# Designing a minibinder against a RelE/ParE family toxin

A tyrosine sits partway along one helix of this target, offering a broad aromatic ring among leucines, an isoleucine and valines, with acidic side chains nearby. The protein is a RelE/ParE family toxin from a type II toxin-antitoxin system in Chromatiaceae, and the design facing it is a helical minibinder of 94 residues.

Target sequence: MCCAVFHYRLLFQINKASHTWPHEPSSLLHDAAETELDQAVAYYESCRQGLGIELADEVYRSVSLAMAFPEAGSPCSMNTRRLLVRRFPFGVIYRVKGQIVQVVAVSDLRRRPGYWCDRLM

Starting binder: MSQEQKDQLAFPKLIFLLHVIGVYAGKINEIAALPPEERSPEDMELVRQIREEIRKIKRKLEKLKPKLGVNDERMKRYYQMALEVIEEIEEIFA

Here is the predicted structure of the unmutated complex.
């Protein structure tokens, strides 16, 4: 019962590390991350009908985990964290802005780590 | 992505957005339950951020509406529920 409430206190520590960003409204999925998800879905649908939908479900599950437990992901550069997507070679790259999670990339793990850094400017 | 592939994503995306709306509603309700004098500036900034995110979600739901199956009453019910919760969030600190 009280464990869910105390996740609010853990977000307090992450919030202290936040930086001033350009006056950009917060978004759960950055436009580039949403584009990456759409591209990945299209690729896996070309491999087998329904496989891209399975990928999308696993990505959404990882995003939901990041929202519930923002410290669950492994630390990355520029105050981001990474959660692995189950069954697929992807990661959800996210940051905590204030008390809101923002997904900055749906990353194919075969790409160079940190390619998303320009999205944090 | 083809239009047909985008239509295949409509139900998973609707369910995901409904979950996100529920999380935001919970956070706002926790703050609303506090006496006004106990609400910190950080609490009120969170309310502002959530209202902004809810506006974005509302626009995404509007784009999803034409893609929802006309023969699936469950999808229609979930869509309507999402709109009702959004309306409540928009009004609670209006």
């Amino acid at each position: 019962m009280c464990c869910a409430v105390f996740h609010y206190r853990l977000l307090f520590q992450i919030n202290k590390a936040s930086h001033t960003w350009p006056h950009e409204p917060s978004s759960l999925l950055h436009d580039a991350a949403e584009t990456e998800l759409d591209q990945a879905v299209a690729y896996y649908e070309s491999c087998r009908q329904g496989l891209g939908i399975e990928l999308a479900d696993e990505v959404y599950r990882s995003v939901s985990l990041a929202m519930a437990f923002p410290e669950a992901g492994s630390p990355c550069s520029m105050n981001t964290r990474r959660l692995l997507v189950r069954r697929f070679p992807f990661g959800v790259i996210y940051r905590v802005k204030g008390q809101i999670v923002q997904v900055v990339a749906v990353s194919d793990l075969r790409r160079r780590p940190g390619y998303w850094c320009d999205r944090l400017m | 992505m083809s239009q047909e592939q985008k239509d295949q994503l409509a139900f998973p995306k609707l369910i995901f957005l409904l979950h996100v709306i529920g999380v935001y509603a919970g956070k706002i309700n926790e703050i609303a339950a506090l006496p006004p004098e106990e609400r910190s500036p950080e609490d009120m900034e969170l309310v502002r951020q959530i209202r902004e995110e809810i506006r974005k979600i509302k626009r995404k739901l509007e784009k999803l509406k034409p893609k929802l199956g006309v023969n699936d009453e469950r999808m229609k019910r979930y869509y309507q529920m999402a709109l009702e919760v959004i309306e409540e969030i928009e009004e609670i600190f209006a």

Every structure here is computed, and every effect comes from comparing predicted interfaces, with nothing measured. Each candidate edits the current lead, the best binder so far, and is judged against it.

## The first helix and its neighbours

Carrying phenylalanine 16 to leucine, lysine 27 to glutamate, aspartate 43 to glutamate and glutamate 52 to aspartate, the first candidate is predicted to bind worse than the starting design. It cannot be placed reliably on the target. Binder Phe16 originally nestles among target Leu28, Leu29, Tyr60 and Val63, while the other edited residues make little or no contact. Losing the ring is a plausible cause, though untested on its own here.

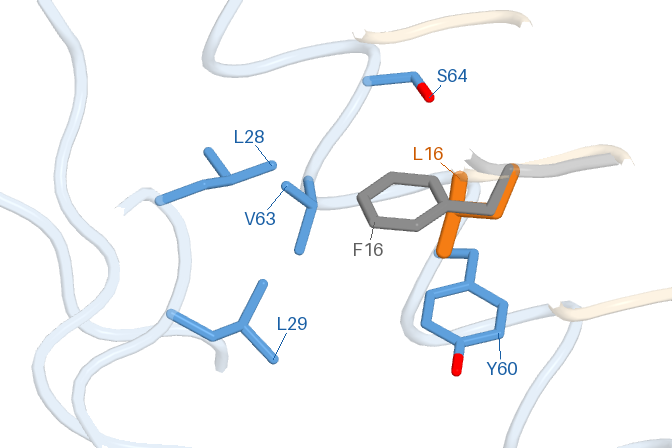
Phenylalanine 16 to leucine near target Leu28, Tyr60 and Val63, with the old side chain gray, the new one orange and target residues blue. Here and below, any dashes link polar atoms that lie close in one sampled model; a bond that most other predictions lack is treated as absent in the text.

Changing proline 12 to glycine, glutamate 42 to phenylalanine, glutamate 53 to tyrosine and lysine 56 to phenylalanine seems to hurt predicted binding. Of these binder residues, only Glu53 has a firm contact to lose, with target Ser27. New rings may crowd that loop, and glycine may loosen the first helix, but the docking is too uncertain to tell.

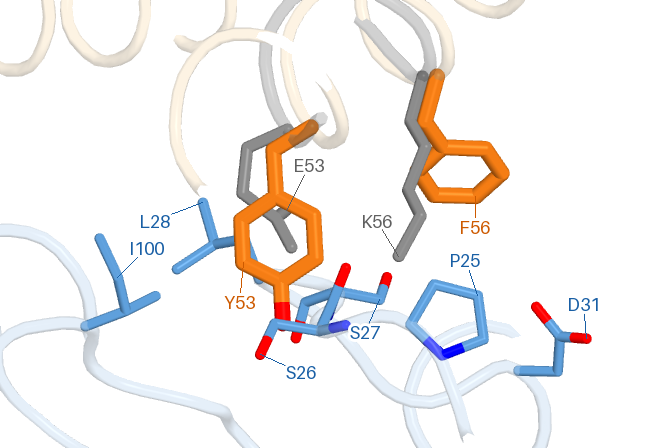
Glutamate 53 to tyrosine and lysine 56 to phenylalanine beside target Pro25, Ser26 and Ser27.

Together, leucine 9 to tryptophan, glutamine 49 to glutamate and arginine 59 to lysine are expected to weaken binding. In the current lead, binder Leu9 rests on target Val41 and Ile53, binder Gln49 meets target Ile100, and binder Arg59 has no lasting partner. The candidate has no dependable bound arrangement, so blame cannot be assigned.

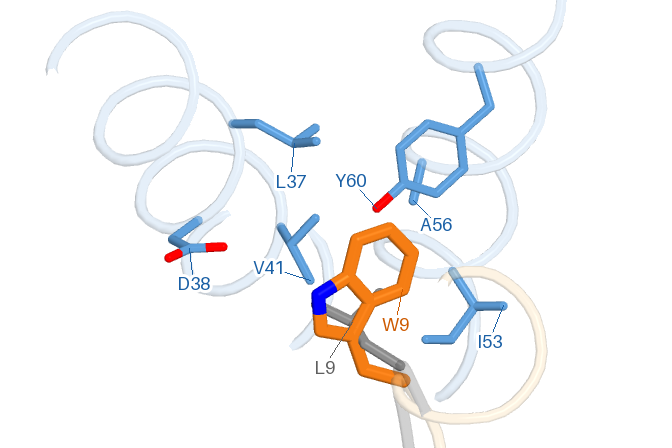
Leucine 9 to tryptophan among target Leu37, Val41, Ile53 and Tyr60.

The computed verdict on alanine 10 to threonine is reduced binding. Binder Ala10 makes no steady contact with the target, yet the candidate's placement is uncertain. Contacts do not explain this, although threonine's branched side chain generally suits a helix less well than alanine.

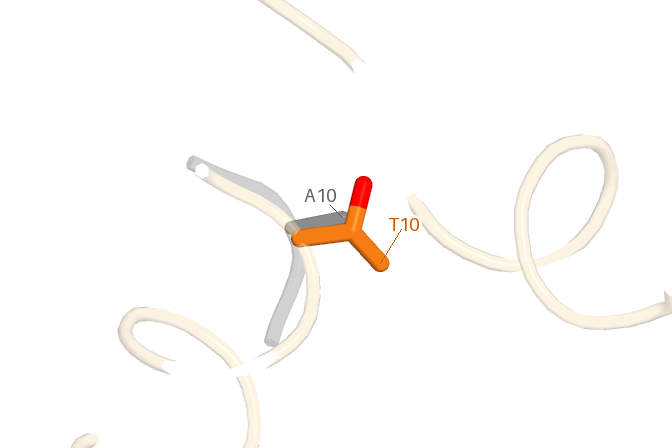
Alanine 10 to threonine, with no target residue close enough to draw.

## The stretch facing target Tyr60 and Met67

With proline 12 to serine, glutamine 49 to glutamate, lysine 56 to alanine and arginine 59 to lysine, the binder is predicted to bind better and becomes the current lead. Binder Pro12 only grazed the target, whereas Ser12 hydrogen bonds to target Asp57. Binder Glu49 keeps the contact with target Ile100, and Ala56 and Lys59 contribute little directly.

The binder also shifts, its Gln5 gaining a hydrogen bond to target Glu45 and its Leu9 leaving target Val41. Removing a proline may relax the helix, but all four edits go forward with the credit shared.

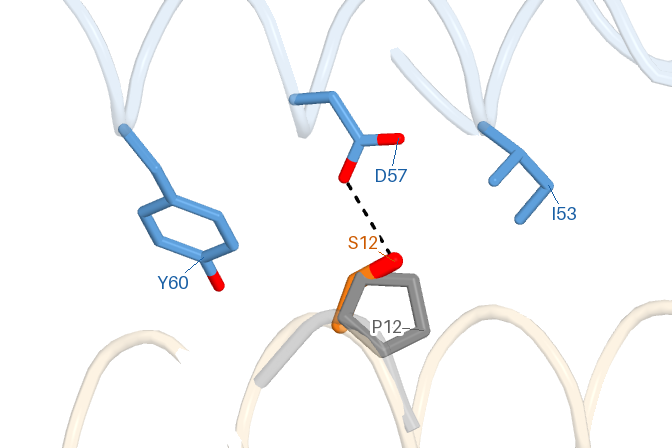
Proline 12 to serine beside target Ile53, Asp57 and Tyr60.

The phenylalanine 16 to tyrosine change seems to hurt predicted binding badly, leaving no trustworthy placement. The only addition is a hydroxyl, on a ring surrounded by target Leu28, Leu29, Tyr60 and Val63. That greasy pocket probably has neither room nor a partner for it.

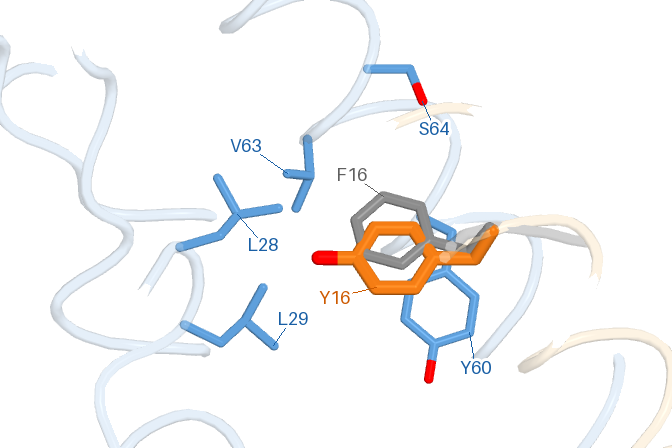
Phenylalanine 16 to tyrosine among target Leu28, Leu29, Tyr60 and Val63.

Valine 20 to glycine, tyrosine 24 to phenylalanine and glutamate 42 to valine are jointly expected to weaken binding. Binder Val20 lay against target Leu28 and Met67, which glycine hardly reaches. Binder Phe24 keeps target Ile100 but trades Met67 for Leu28, and binder position 42 loses its faint touch on target Gln99. Thinner cover over the methionine may be part of the cost.

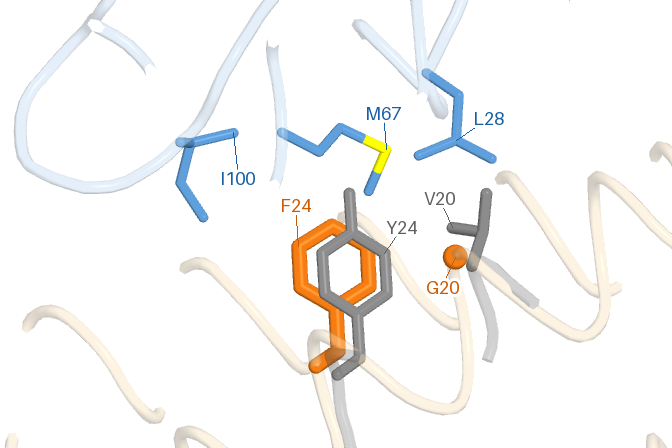
Valine 20 to glycine and tyrosine 24 to phenylalanine near target Leu28, Met67 and Ile100.

For methionine 1 to arginine, histidine 19 to asparagine and valine 20 to tyrosine, the predicted verdict is sharply reduced binding. The current lead has Met1 against target Glu45, His19 hydrogen bonded to target Ser64, and Val20 against target Leu28 and Met67. The candidate cannot be docked with confidence. Tyrosine may be too large for the valine's space, though any of the edits could matter.

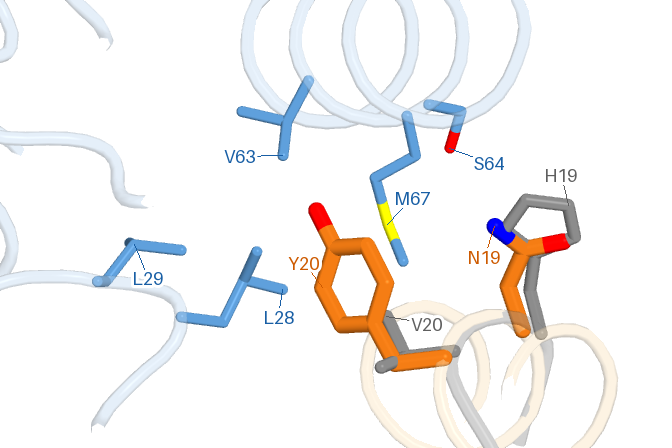
Histidine 19 to asparagine and valine 20 to tyrosine near target Leu28, Ser64 and Met67.

Carrying histidine 19 to threonine, the binder is modelled as binding worse than the current lead. The histidine's hydrogen bond to target Ser64 fades to a glancing contact, presumably because threonine is too short. As the binder shifts, it also loses the salt bridge from its Lys13 to target Asp38 and the contact between its Leu9 and target Ile53.

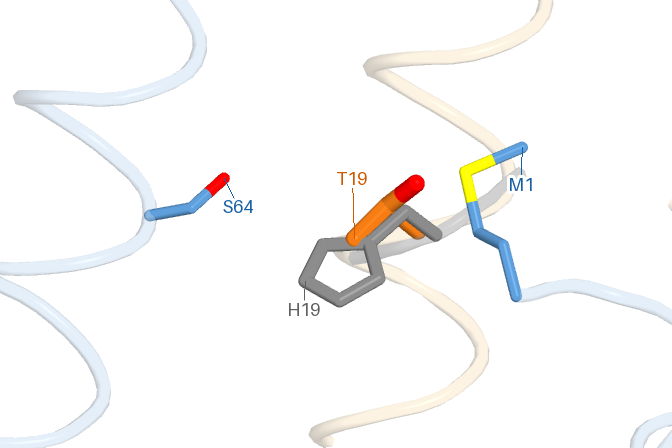
Histidine 19 to threonine near target Ser64 and Met1.

Changing phenylalanine 16 to alanine, glutamate 52 to arginine and lysine 60 to tyrosine seems to do heavy damage to predicted binding. No reliable complex emerges. Alanine would leave the pocket beside target Tyr60 largely empty, and tyrosine cannot reproduce binder Lys60's salt bridge with target Glu34. Either could contribute, while binder Glu52 only brushed target Ser26.

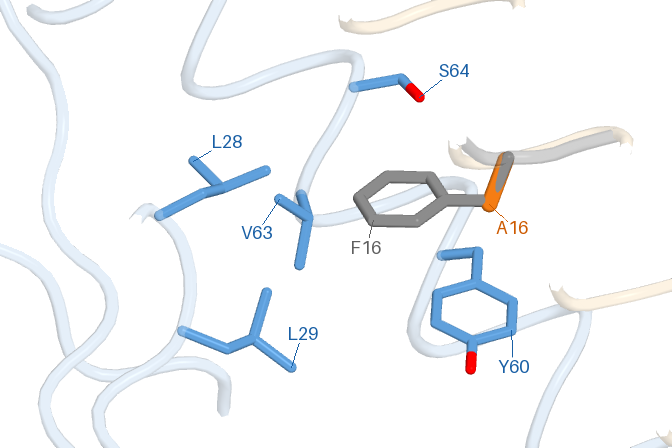
Phenylalanine 16 to alanine among target Leu28, Leu29, Tyr60 and Val63.

## The binder's N-terminal turns

Leucine 9 to tryptophan, now on its own, is expected to improve binding greatly, and it joins the current lead. Binder Leu9 reached just target Ile53. The tryptophan spreads across target Leu37, Val41, Ile53, Ala56 and Tyr60 and hydrogen bonds to target Asp38. A broad ring with an NH group appears well matched to a hydrophobic hollow with an acidic rim. The binder resettles, giving up the bond from its Ser12 to target Asp57.

The earlier tryptophan candidate fared worse, and it differs from this one only in having Pro12 and Lys56 in the binder. The large ring's benefit evidently depends on one or both of those positions.

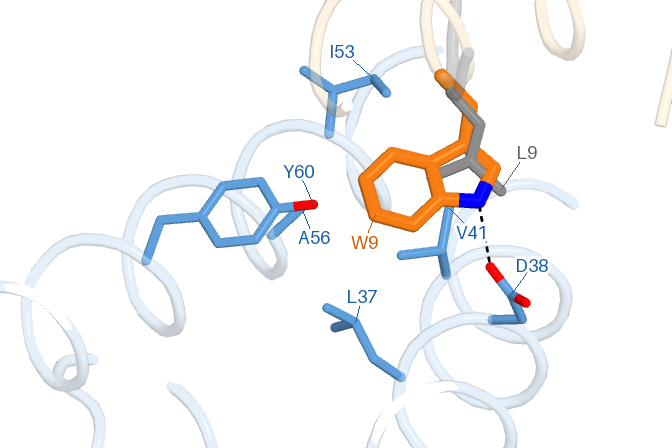
Leucine 9 to tryptophan among target Leu37, Asp38, Val41, Ile53, Ala56 and Tyr60.

The computed verdict on glutamine 5 to arginine is greatly reduced binding. Binder Gln5 hydrogen bonds to both the side chain and the backbone of target Glu45. Arginine still lies against target Glu45 and Gln49 but makes neither bond, and binder Met1 slips off target Ala42. A positive charge beside a glutamate looks attractive, yet the amide's geometry seems to count for more.

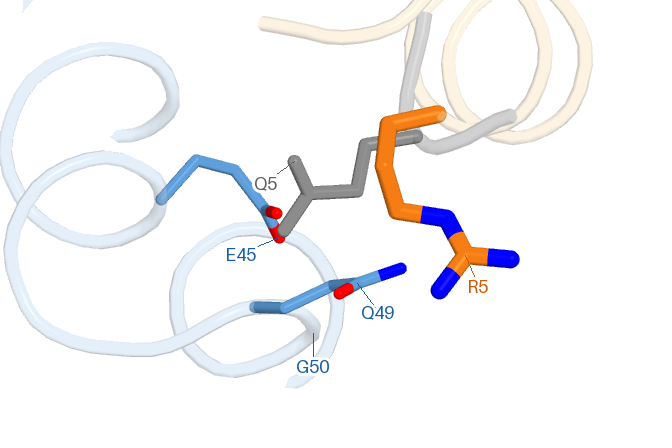
Glutamine 5 to arginine beside target Glu45, Gln49 and Gly50.

With serine 12 to valine, the binder is predicted to bind better, and the edit is kept. Since the tryptophan arrived, binder Ser12 has only skimmed target Ile53 and Tyr60. Valine sits firmly against both, probably extending the hydrophobic patch between binder Trp9 and Phe16. The binder's third helix also picks up contacts with target Ile14 and Ala17, so the gain may not be entirely local.

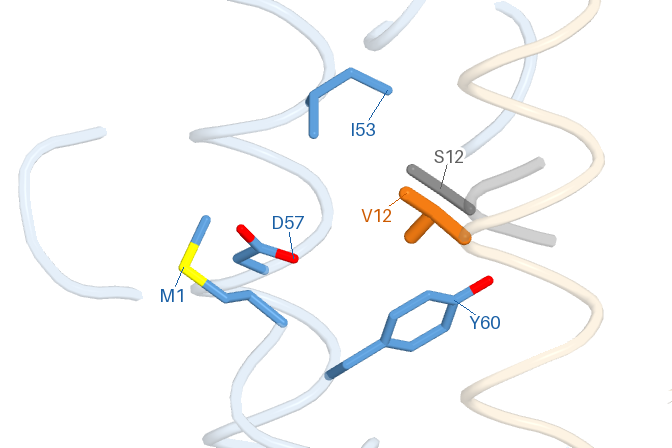
Serine 12 to valine beside target Ile53, Asp57 and Tyr60.

## The target's loops and the edges of the interface

Changing lysine 13 to arginine, glutamate 49 to aspartate, glutamate 91 to leucine and phenylalanine 93 to leucine seems to hurt predicted binding. Binder Arg13 preserves the salt bridge with target Asp38. The shorter binder Asp49 gains one with target Lys97 but loses target Gly98 and the hydrogen bond to target Gln99's backbone. Binder positions 91 and 93 drop their backbone bonds to target Ala17 and Lys16. The new charge pair apparently does not offset the other changes.

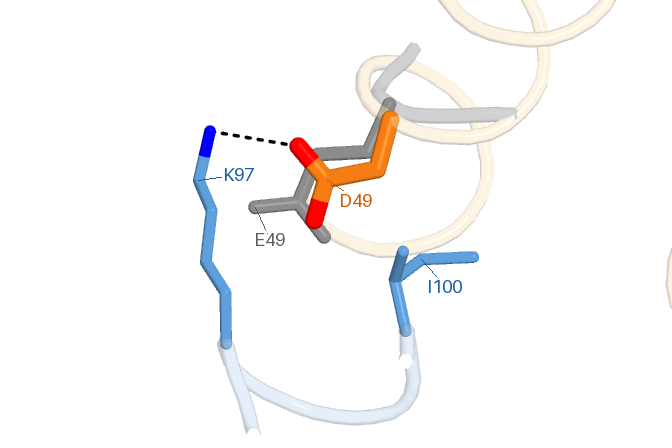
Glutamate 49 to aspartate near target Lys97 and Ile100.

Alanine 32 to arginine, glutamate 53 to tyrosine and glutamate 90 to valine are together expected to weaken binding. Binder Glu53 hydrogen bonds to target Ser26 and the backbone of target Ser27 and Leu28. Tyrosine exchanges that network for a bond to target Val101's backbone, and binder Glu42 and Glu49 lose their hold on target Gln99. The other edited positions give up only faint contacts, making the loop a likely, though unproven, source of the loss.

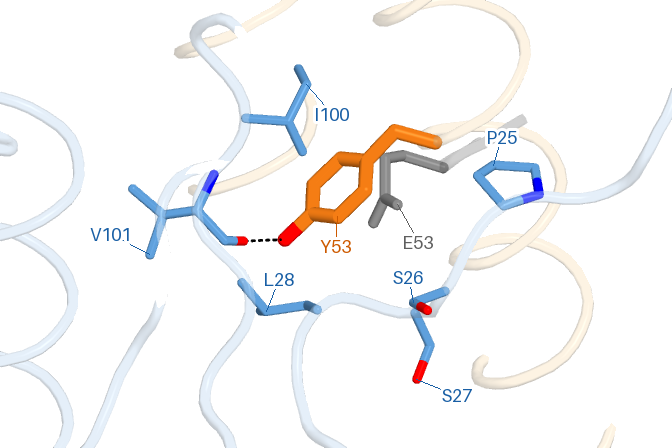
Glutamate 53 to tyrosine near target Ser26, Ser27, Leu28 and Val101.

On arginine 55 to lysine, the predicted verdict is essentially unchanged binding, so the current lead stays. Binder Arg55 grazes target Trp21, and the lysine grazes target Pro25. Third-helix contacts with target Ile14 and Ala17 disappear at no clear cost, suggesting that they carry little weight.

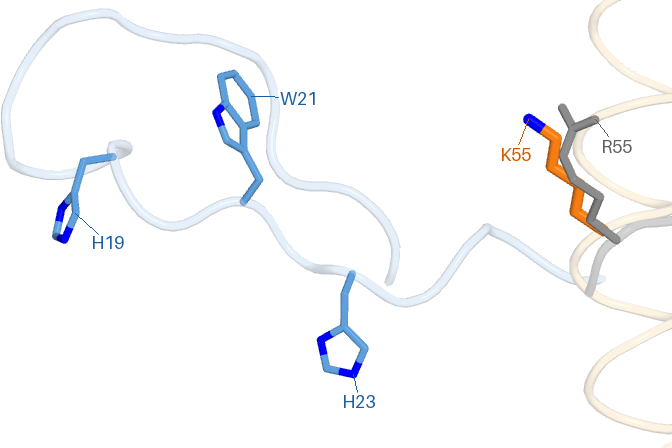
Arginine 55 to lysine near target His19, Trp21 and His23.

Carrying isoleucine 15 to glutamine, arginine 55 to lysine and phenylalanine 93 to leucine, the binder is modelled as binding better and takes over as the current lead. None of the new side chains steadily touches the target, and third-helix contacts with target Ile14, Lys16 and Ala17 are lost. The contacts do not explain the gain, which may arise within the binder itself.

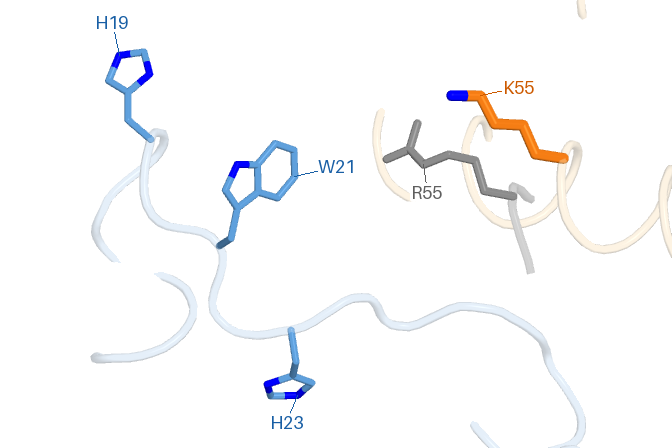
Arginine 55 to lysine, shown with target His19, Trp21 and His23.

Changing valine 12 to isoleucine, histidine 19 to asparagine and glutamate 53 to glutamine seems to hurt predicted binding. Binder Ile12 still meets target Ile53 and Tyr60, and binder Gln53 still hydrogen bonds to the target's loop backbone, at Ser26 and Leu28. The visible loss is binder Asn19's failure to bond with target Ser64. That echoes the threonine result, although this candidate does not isolate it.

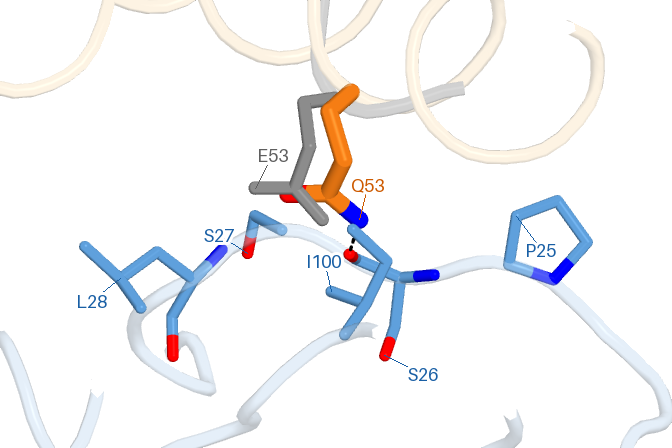
Glutamate 53 to glutamine beside target Ser26, Ser27, Leu28 and Ile100.

## What this target wants

The best design overall differs from the start at binder Trp9, Val12, Gln15, Glu49, Lys55, Ala56, Lys59 and Leu93. It has a confidently modelled interface and is predicted to bind far better than the starting binder.

Final binder: MSQEQKDQWAFVKLQFLLHVIGVYAGKINEIAALPPEERSPEDMELVREIREEIKAIKKKLEKLKPKLGVNDERMKRYYQMALEVIEEIEEILA

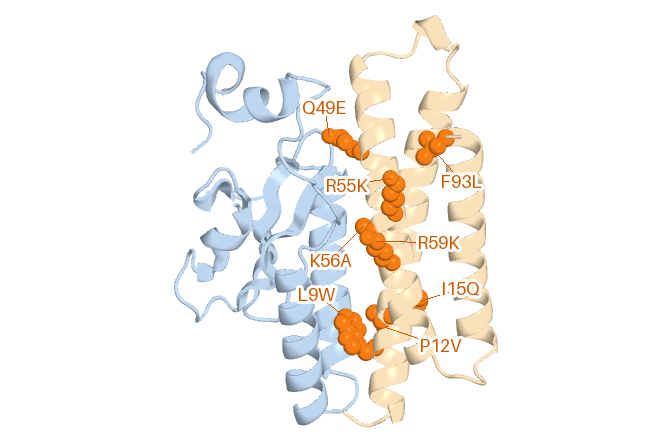
The whole final complex, with the target pale blue, the binder pale orange and side chains that differ from the start as orange spheres.

The predictions favor a hydrophobic stripe along the binder's first helix. Around target Tyr60, that means tryptophan at binder position 9, a compact valine at 12 and phenylalanine at 16. Binder Val20, Val23 and Tyr24 continue the stripe over target Met67. The tryptophan pays off in a binder that has already shed Pro12 and Lys56.

Around the stripe, the predictions favor polar groups with the right reach: binder Gln5 for target Glu45, and binder His19 for target Ser64. Binder Lys13 and Lys60 pair with target Asp38 and Glu34, while binder Glu49 and Glu53 hold the backbone at target Gln99 and Leu28, though these roles are not tested singly.

The clearest things to avoid in the binder are a hydroxyl on the ring at 16, arginine at 5, and threonine at 10 or 19. Evidence from combined edits also argues against shrinking position 16, putting glycine or tyrosine at 20, and placing tyrosine at 53. Extra contacts from the third helix appear dispensable beside a close fit around target Tyr60.